# Edits to a minibinder against a nitroreductase

The target was the nitroreductase of *Dialister micraerophilus*.

Target sequence: MEFEKVLENRKTVREYTNEKIPSSMVDELLNAAIRVPVGMHNDEGYAIVSISDEKILKSITEESIKSGAKKDPLYGVPLVIIACKTEKAIENLVDFDCGIIVENIHLKATELGLSSVILRGFVGHLGEKAQYLKLFGLGNDIKPVIAIGIGYAKKSDSVKPSKRNFKIIRVEG

Starting binder sequence: MSEAEKEAVRRELNKMTLPELEAFYDALAAEMIAAREEKDDSPEAKQRRSDDTDVALFTIKRISELQEEQERRAAQ

Here is the predicted structure of the unmutated complex.
């Protein structure tokens, strides 16, 4: 897919089928996650967690609902990728770098014919659930920052780009 | 695991104290992490990982239940 088509087609989707993502596509998404410009070349400041185990995802959804979530915080996605900071993170760079990581995954998912949704609220709840972090091999010094849910869109609604209202100022000669 | 095996695991977990559950879970999680790093794709290894996932999730649920009960008692 041409990159302009990726930019055209990308959208946030919140309804997904139960179809599993092939492991080869998960590998491509993870490869895209690490092909990003992190500040100060601080690769050791981050960890990437990929969760495709249906039992684990279902357990996280159930726990979130018990804790007061009004709807499934994962929107039924078959895959979650989490950008985490490590103890080696440079704190004022974390939000920028993790945003870059998940956006690159979002664009790559679009290229592969997948859909995705960036998840912020979910990571706060997960960060308070030490038992899940232990299962992933994450110590107390590794914290989830932002996540992205990925799957096949349940609805094929034609998504039309809405008008963007960004203020653009050109300082030209 | 069969449904009978799952129920037997739940019964054993229900007999454990919170410190015992936490120690059991820490050991199980460490074994699961080590097994994952071996990257064994045999059907036997996949089944073992699936069974370990079941046990881990049962244990997380039981730990959560006991922690909530403990918090309720402390709030009285």
């Amino acid at each position: 897919m041409e990159f302009e088509k990726v930019l055209e087609n990308r959208k946030t989707v919140r309804e997904y089928t139960n179809e599993k993502i092939p492991s080869s596509m998960v590998d491509e998404l993870l490869n895209a996650a690490i092909r990003v410009p992190v500040g100060m070349h601080n690769d050791e400041g981050y960890a990437i967690v990929s969760i495709s185990d249906e039992k684990i995802l279902k357990s996280i959804t159930e726990e979130s609902i018990k804790s007061g979530a009004k709807k499934d915080p994962l929107y039924g996605v078959p895959l979650v990728i989490i950008a985490c900071k490590t103890e080696k993170a440079i704190e004022n760079l974390v939000d920028f770098d993790c945003g870059i990581i998940v956006e690159n995954i979002h664009l790559k998912a679009t290229e592969l014919g997948l859909s995705s949704v960036i998840l912020r609220g979910f990571v706060g709840h997960l960060g308070e659930k030490a038992q899940y972090l232990k299962l992933f091999g994450l110590g107390n010094d590794i914290k989830p920052v932002i996540a992205i849910g990925i799957g096949y869109a349940k609805k094929s609604d034609s998504v039309k780009p809405s008008k963007r209202n960004f203020k653009i100022i050109r300082v030209e000669g | 695991m069969s449904e009978a095996e799952k129920e037997a695991v739940r019964r054993e977990l229900n007999k454990m104290t919170l410190p015992e559950l936490e120690a059991f879970y820490d050991a199980l999680a460490a074994e699961m992490i080590a097994a994952r790093e071996e990257k064994d794709d045999s059907p036997e290894a996949k089944q073992r990982r699936s069974d370990d996932t079941d046990v881990a999730l049962f244990t997380i649920k039981r730990i959560s239940e006991l922690q909530e009960e403990q918090e309720r008692r402390a709030a009285q």

All structures and binding effects described here were predicted by computation, and none was measured.

## L57F

The L57F variant, altered in binder helix 3, ranked worse than the starting design. Leu57 had rested against target Lys55 and Ser59, whereas phenylalanine left Lys55 and lay against target Ser59, Ile60, Tyr132 and Leu135. Binder helix 2 gained some packing, but binder Ser50 and Asp54 lost hydrogen bonding and packing, respectively, with Lys55. Binder Arg10 also approached the like-charged target Lys66. The larger ring probably shifted the binder at the expense of these other interactions.

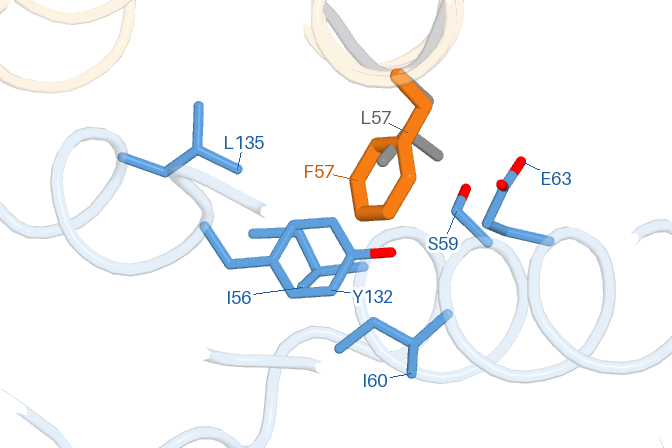
L57F with the old binder overlaid on the new pose, showing the old side chain in gray, the new in orange and target residues, including Ser59, Ile60, Tyr132 and Leu135, in blue. Each close-up shows one of several predicted models, with close polar atoms joined by dashes; some don't hold up in repeat predictions, and the text doesn't count them.

## L57E

Glutamate at the same position, L57E, was predicted to be severely damaging. The complex could not be modelled reliably, so contacts offered no explanation. Placing a charge where leucine had supplied nonpolar packing may have been costly.

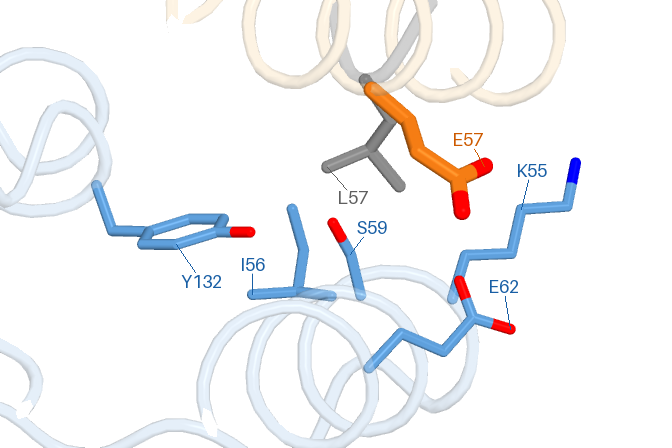
L57E with target Lys55, Ile56, Ser59, Glu62 and Tyr132.

## K61V

The helix 3 edit K61V was predicted to be tolerated, but was not retained. Binder Lys61 had only grazed target Lys66, and valine was similarly peripheral to target Glu63 and Lys66. Neither side chain appeared to contribute much.

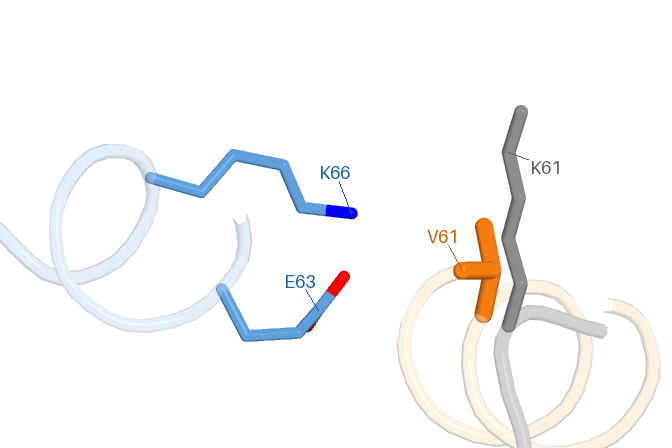
K61V with target Glu63 and Lys66.

## Y25N

With Y25N in helix 2, the design was less likely to bind, by the model. Binder Tyr25 had packed against target Gln131 and Lys134 and formed a hydrogen bond to the Gln131 backbone. The small, polar asparagine scarcely reached Gln131, and new packing between binder Asp26 and Lys134 apparently did not compensate.

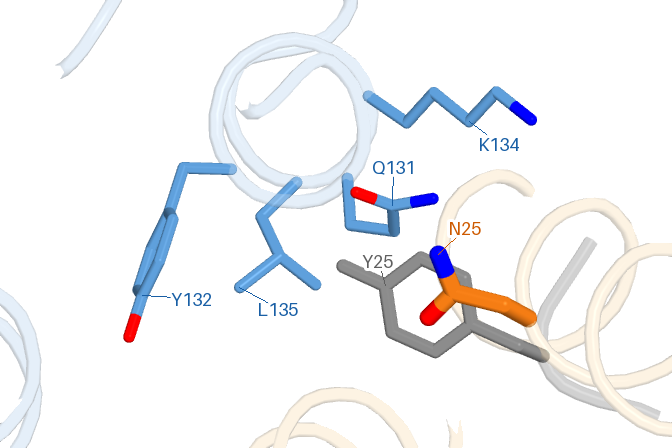
Y25N with target Gln131, Tyr132, Lys134 and Leu135.

## I60R

The I60R variant ranked about level with the starting design, which remained the best design so far. Like binder Ile60 in helix 3, arginine lay against target Gln131 and Tyr132, and it added packing and a salt bridge with target Glu63. Binder Tyr25 and Ala29 gained contact with target Leu135, while binder Thr53 parted from target Ile56. The cost of ordering and partly desolvating a long, charged side chain may have cancelled the gains.

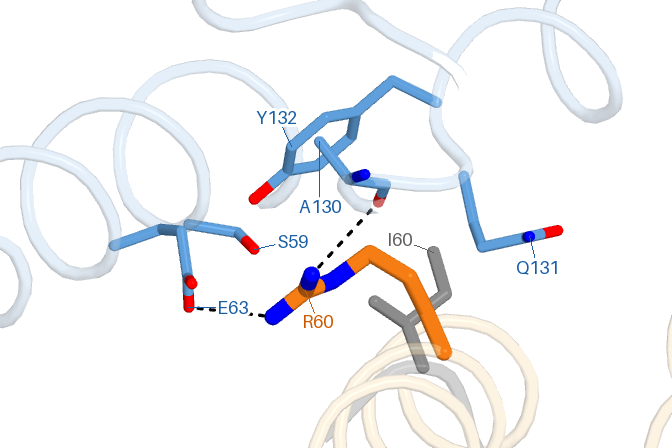
I60R with target Glu63, Gln131 and Tyr132.

## L57Y

L57Y was expected to reduce affinity greatly. No dependable binding geometry emerged to compare with the packing of leucine against target Lys55 and Ser59. Together with the phenylalanine variant, the result suggested that an aromatic ring fitted this site poorly.

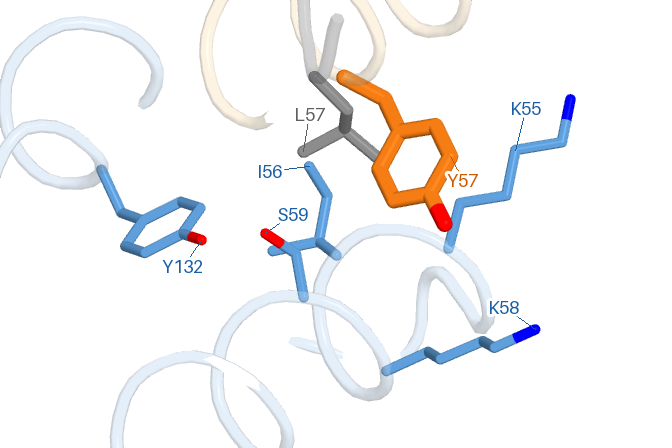
L57Y with target Lys55, Ile56, Lys58, Ser59 and Tyr132.

## A30E

A30E left the ranking essentially unchanged and was not carried forward. Neither alanine nor glutamate at this helix 2 position made persistent contact with the target. Binder Asp26 and Ala29 settled against target Lys134, without evident benefit.

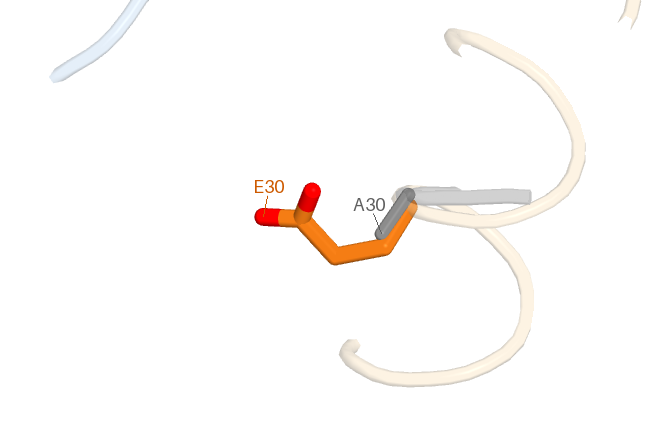
A30E, with no target residue near enough to be drawn.

## I60V

Shortening binder Ile60 through I60V was predicted to be damaging. Valine met the same target residues, Gln131 and Tyr132, so the contacts did not explain the decline. Since arginine had been tolerated, the position may need a side chain long enough to cover this surface well.

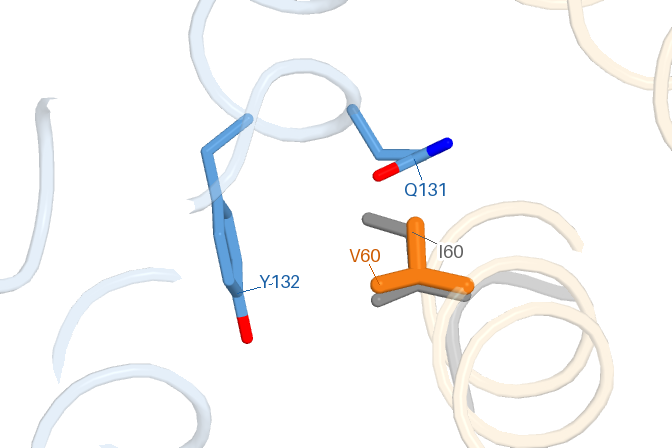
I60V with target Gln131 and Tyr132.

## A29L

The helix 2 edit A29L was expected to leave affinity much the same, and it was set aside. Alanine had only brushed target Lys134 and Leu135, whereas leucine packed against both. However, binder Met32 lost its contact with Leu135, as did binder Ile33 with target Gly137, suggesting that packing had merely been redistributed.

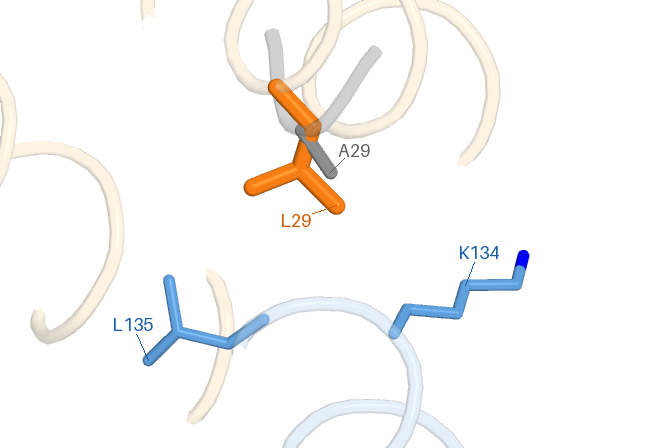
A29L with target Lys134 and Leu135.

## S50E

By the model, the S50E variant was about as likely to bind as the starting design, and it was not adopted. Binder Ser50 in helix 3 had hydrogen-bonded to target Lys55 through its backbone and side chain, while glutamate hardly met that lysine. A new hydrogen bond from binder Ser64 to target Glu63, and packing of binder Asp26 against target Lys134, may have offset the loss.

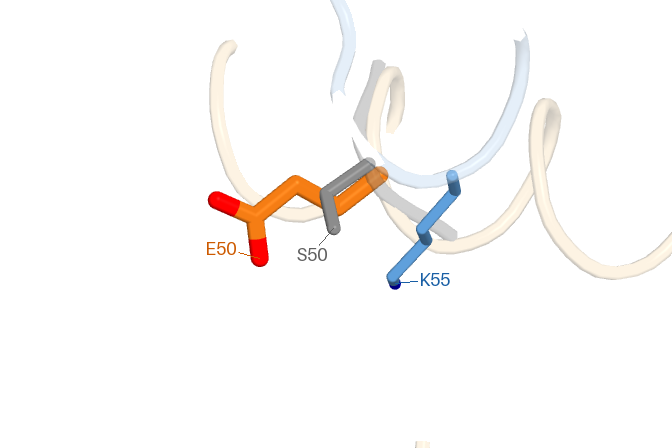
S50E with target Lys55.

## I33V

The I33V variant ranked better and became the best design so far. Valine in helix 2 preserved the contact of isoleucine with target Gly137, and binder Asp26 and Ala29 gained packing against target Lys134. Because glycine has no side chain, a shorter partner plausibly let the helix sit closer to the target backbone.

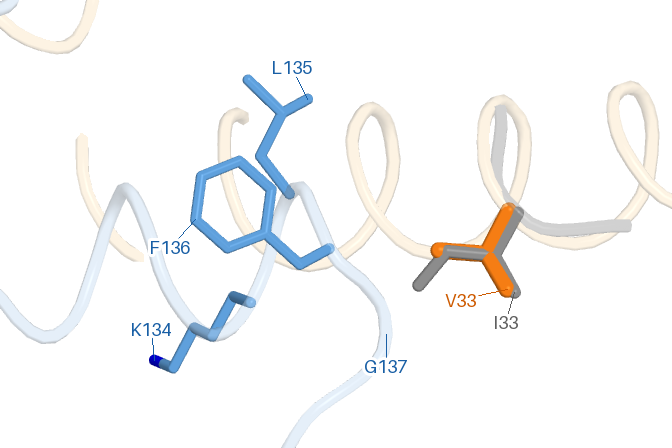
I33V with target Lys134, Leu135, Phe136 and Gly137.

## Q67E

Added to I33V, Q67E was predicted to be advantageous and was also retained. Binder Gln67 in helix 3 had lacked a stable partner on the target, but glutamate formed a salt bridge with Lys129 in a target loop. The gain probably came from adding a complementary charge with almost no change in size.

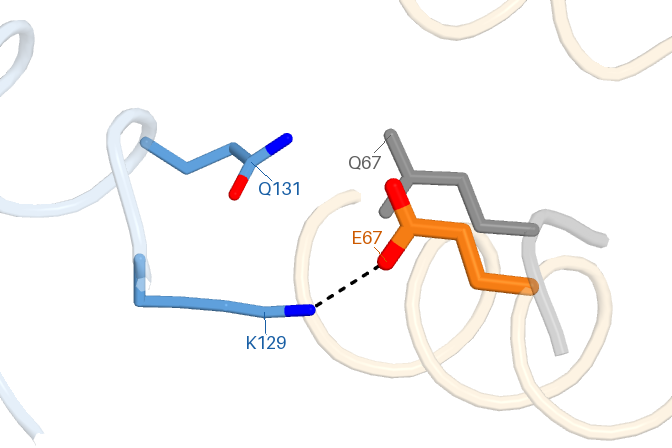
Q67E with target Lys129 and Gln131.

## R36H

R36H ranked far worse than I33V/Q67E. Binder Arg36 in helix 2 had donated a hydrogen bond to the backbone of target Leu135, while the shorter histidine made no lasting contact. Although binder Tyr25 gained packing against target Lys134, helix 3 lost both the hydrogen bond from Ser64 to target Glu63 and the salt bridge from Glu67 to target Lys129. These distant losses suggested that Arg36 helped orient the whole binder.

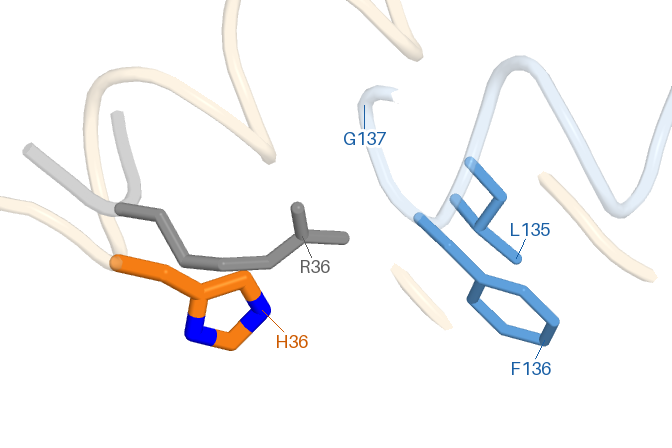
R36H with target Leu135, Phe136 and Gly137.

## E37A

The neighbouring edit E37A was predicted to be tolerated, leaving I33V/Q67E as the best design so far. Neither glutamate nor alanine engaged the target consistently, which probably accounted for the indifference.

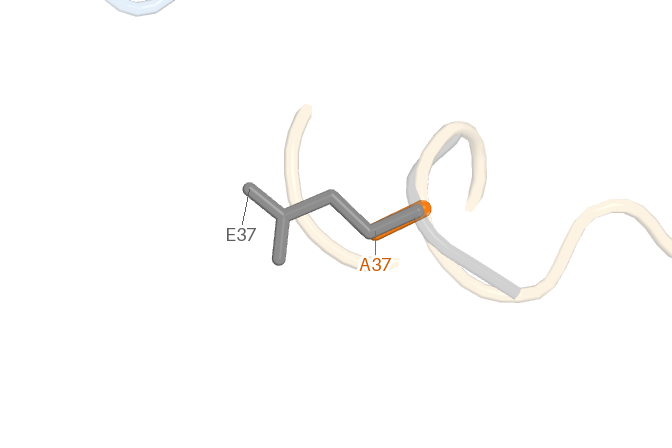
E37A, with no target residue within drawing distance.

## Y25F

Y25F was expected to enhance affinity, and it joined I33V/Q67E. Phenylalanine preserved packing against target Gln131 but gave up the hydrogen bond that tyrosine had made to its backbone. Read alongside Y25N, this implied that the ring mattered more than the hydroxyl. No new contact explained the gain, although a partly buried hydroxyl can cost more in desolvation than its hydrogen bond returns.

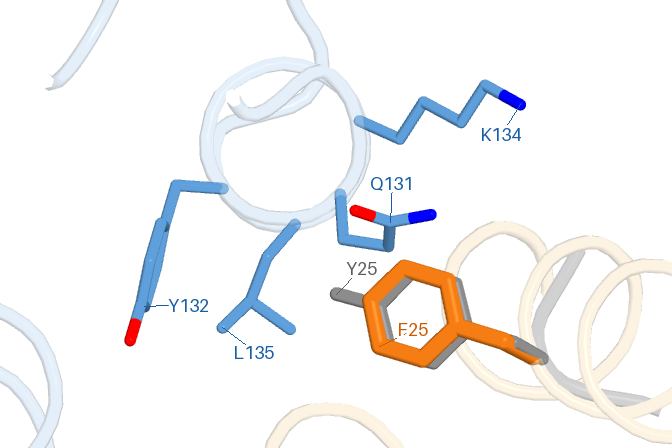
Y25F with target Gln131, Tyr132, Lys134 and Leu135.

## A29V

A29V made the best design so far less likely to bind, by the model, and was discarded. Binder Ala29 had rested against target Lys134. Valine also reached target Leu135, but binder Asp26 lost its packing against Lys134. Leucine had been tolerated here in the starting design, so the β-branching and lower helix propensity of valine may have mattered more than size alone.

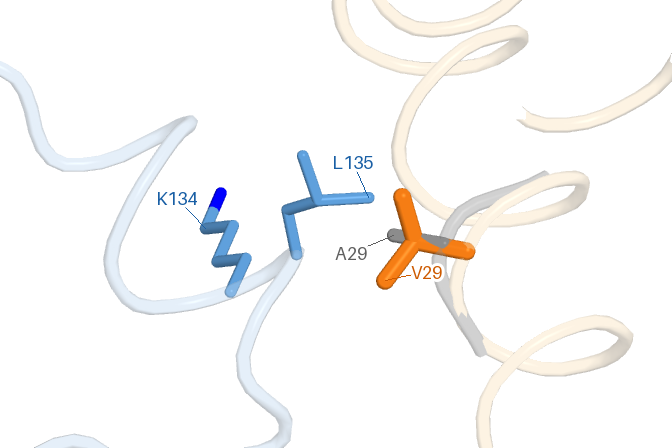
A29V with target Lys134 and Leu135.

## Y25F/I33V/Q67E

The best design overall combined Y25F/I33V/Q67E. It ranked far better than the starting design, and its interface was predicted with confidence.

Final binder sequence: MSEAEKEAVRRELNKMTLPELEAFFDALAAEMVAAREEKDDSPEAKQRRSDDTDVALFTIKRISELEEEQERRAAQ

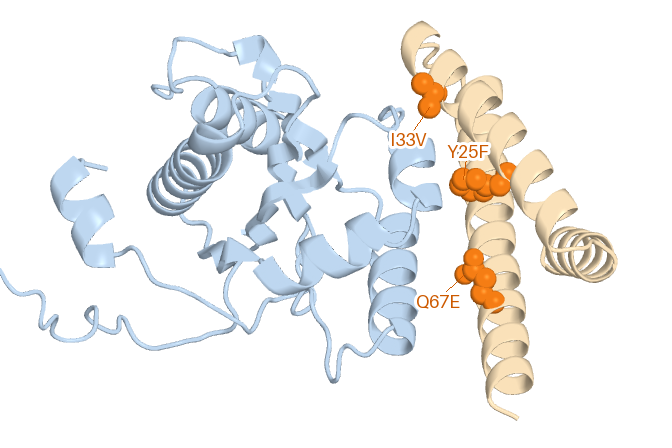
The final complex, with the target in pale blue, the binder in pale orange and the side chains of Y25F/I33V/Q67E as orange spheres.

Along binder helix 2, the predictions favored an aromatic ring without a hydroxyl at position 25, against target Gln131, and a compact valine at 33, against target Gly137. They strongly favored keeping Arg36, which reached the backbone of target Leu135. Binder Asp26 and the small Ala29 engaged target Lys134, and binder Met32 covered Leu135, although positions 26 and 32 were never varied.

Along helix 3, they favored leucine at 57, against target Lys55, Ile56 and Ser59, a side chain longer than valine at 60, against target Gln131 and Tyr132, and a negative charge at 67, opposite target Lys129. Binder Ser50 and Asp54 supplied polar contacts to target Lys55, as did binder Ser64 to target Glu63, while positions 30, 37, 50 and 61 accepted the edits tried.

The predictions disfavored aromatic or acidic residues at binder position 57, asparagine at 25, histidine at 36 and valine at 29 or 60. Additional contacts alone did not ensure a better ranking, particularly when existing ones were lost elsewhere.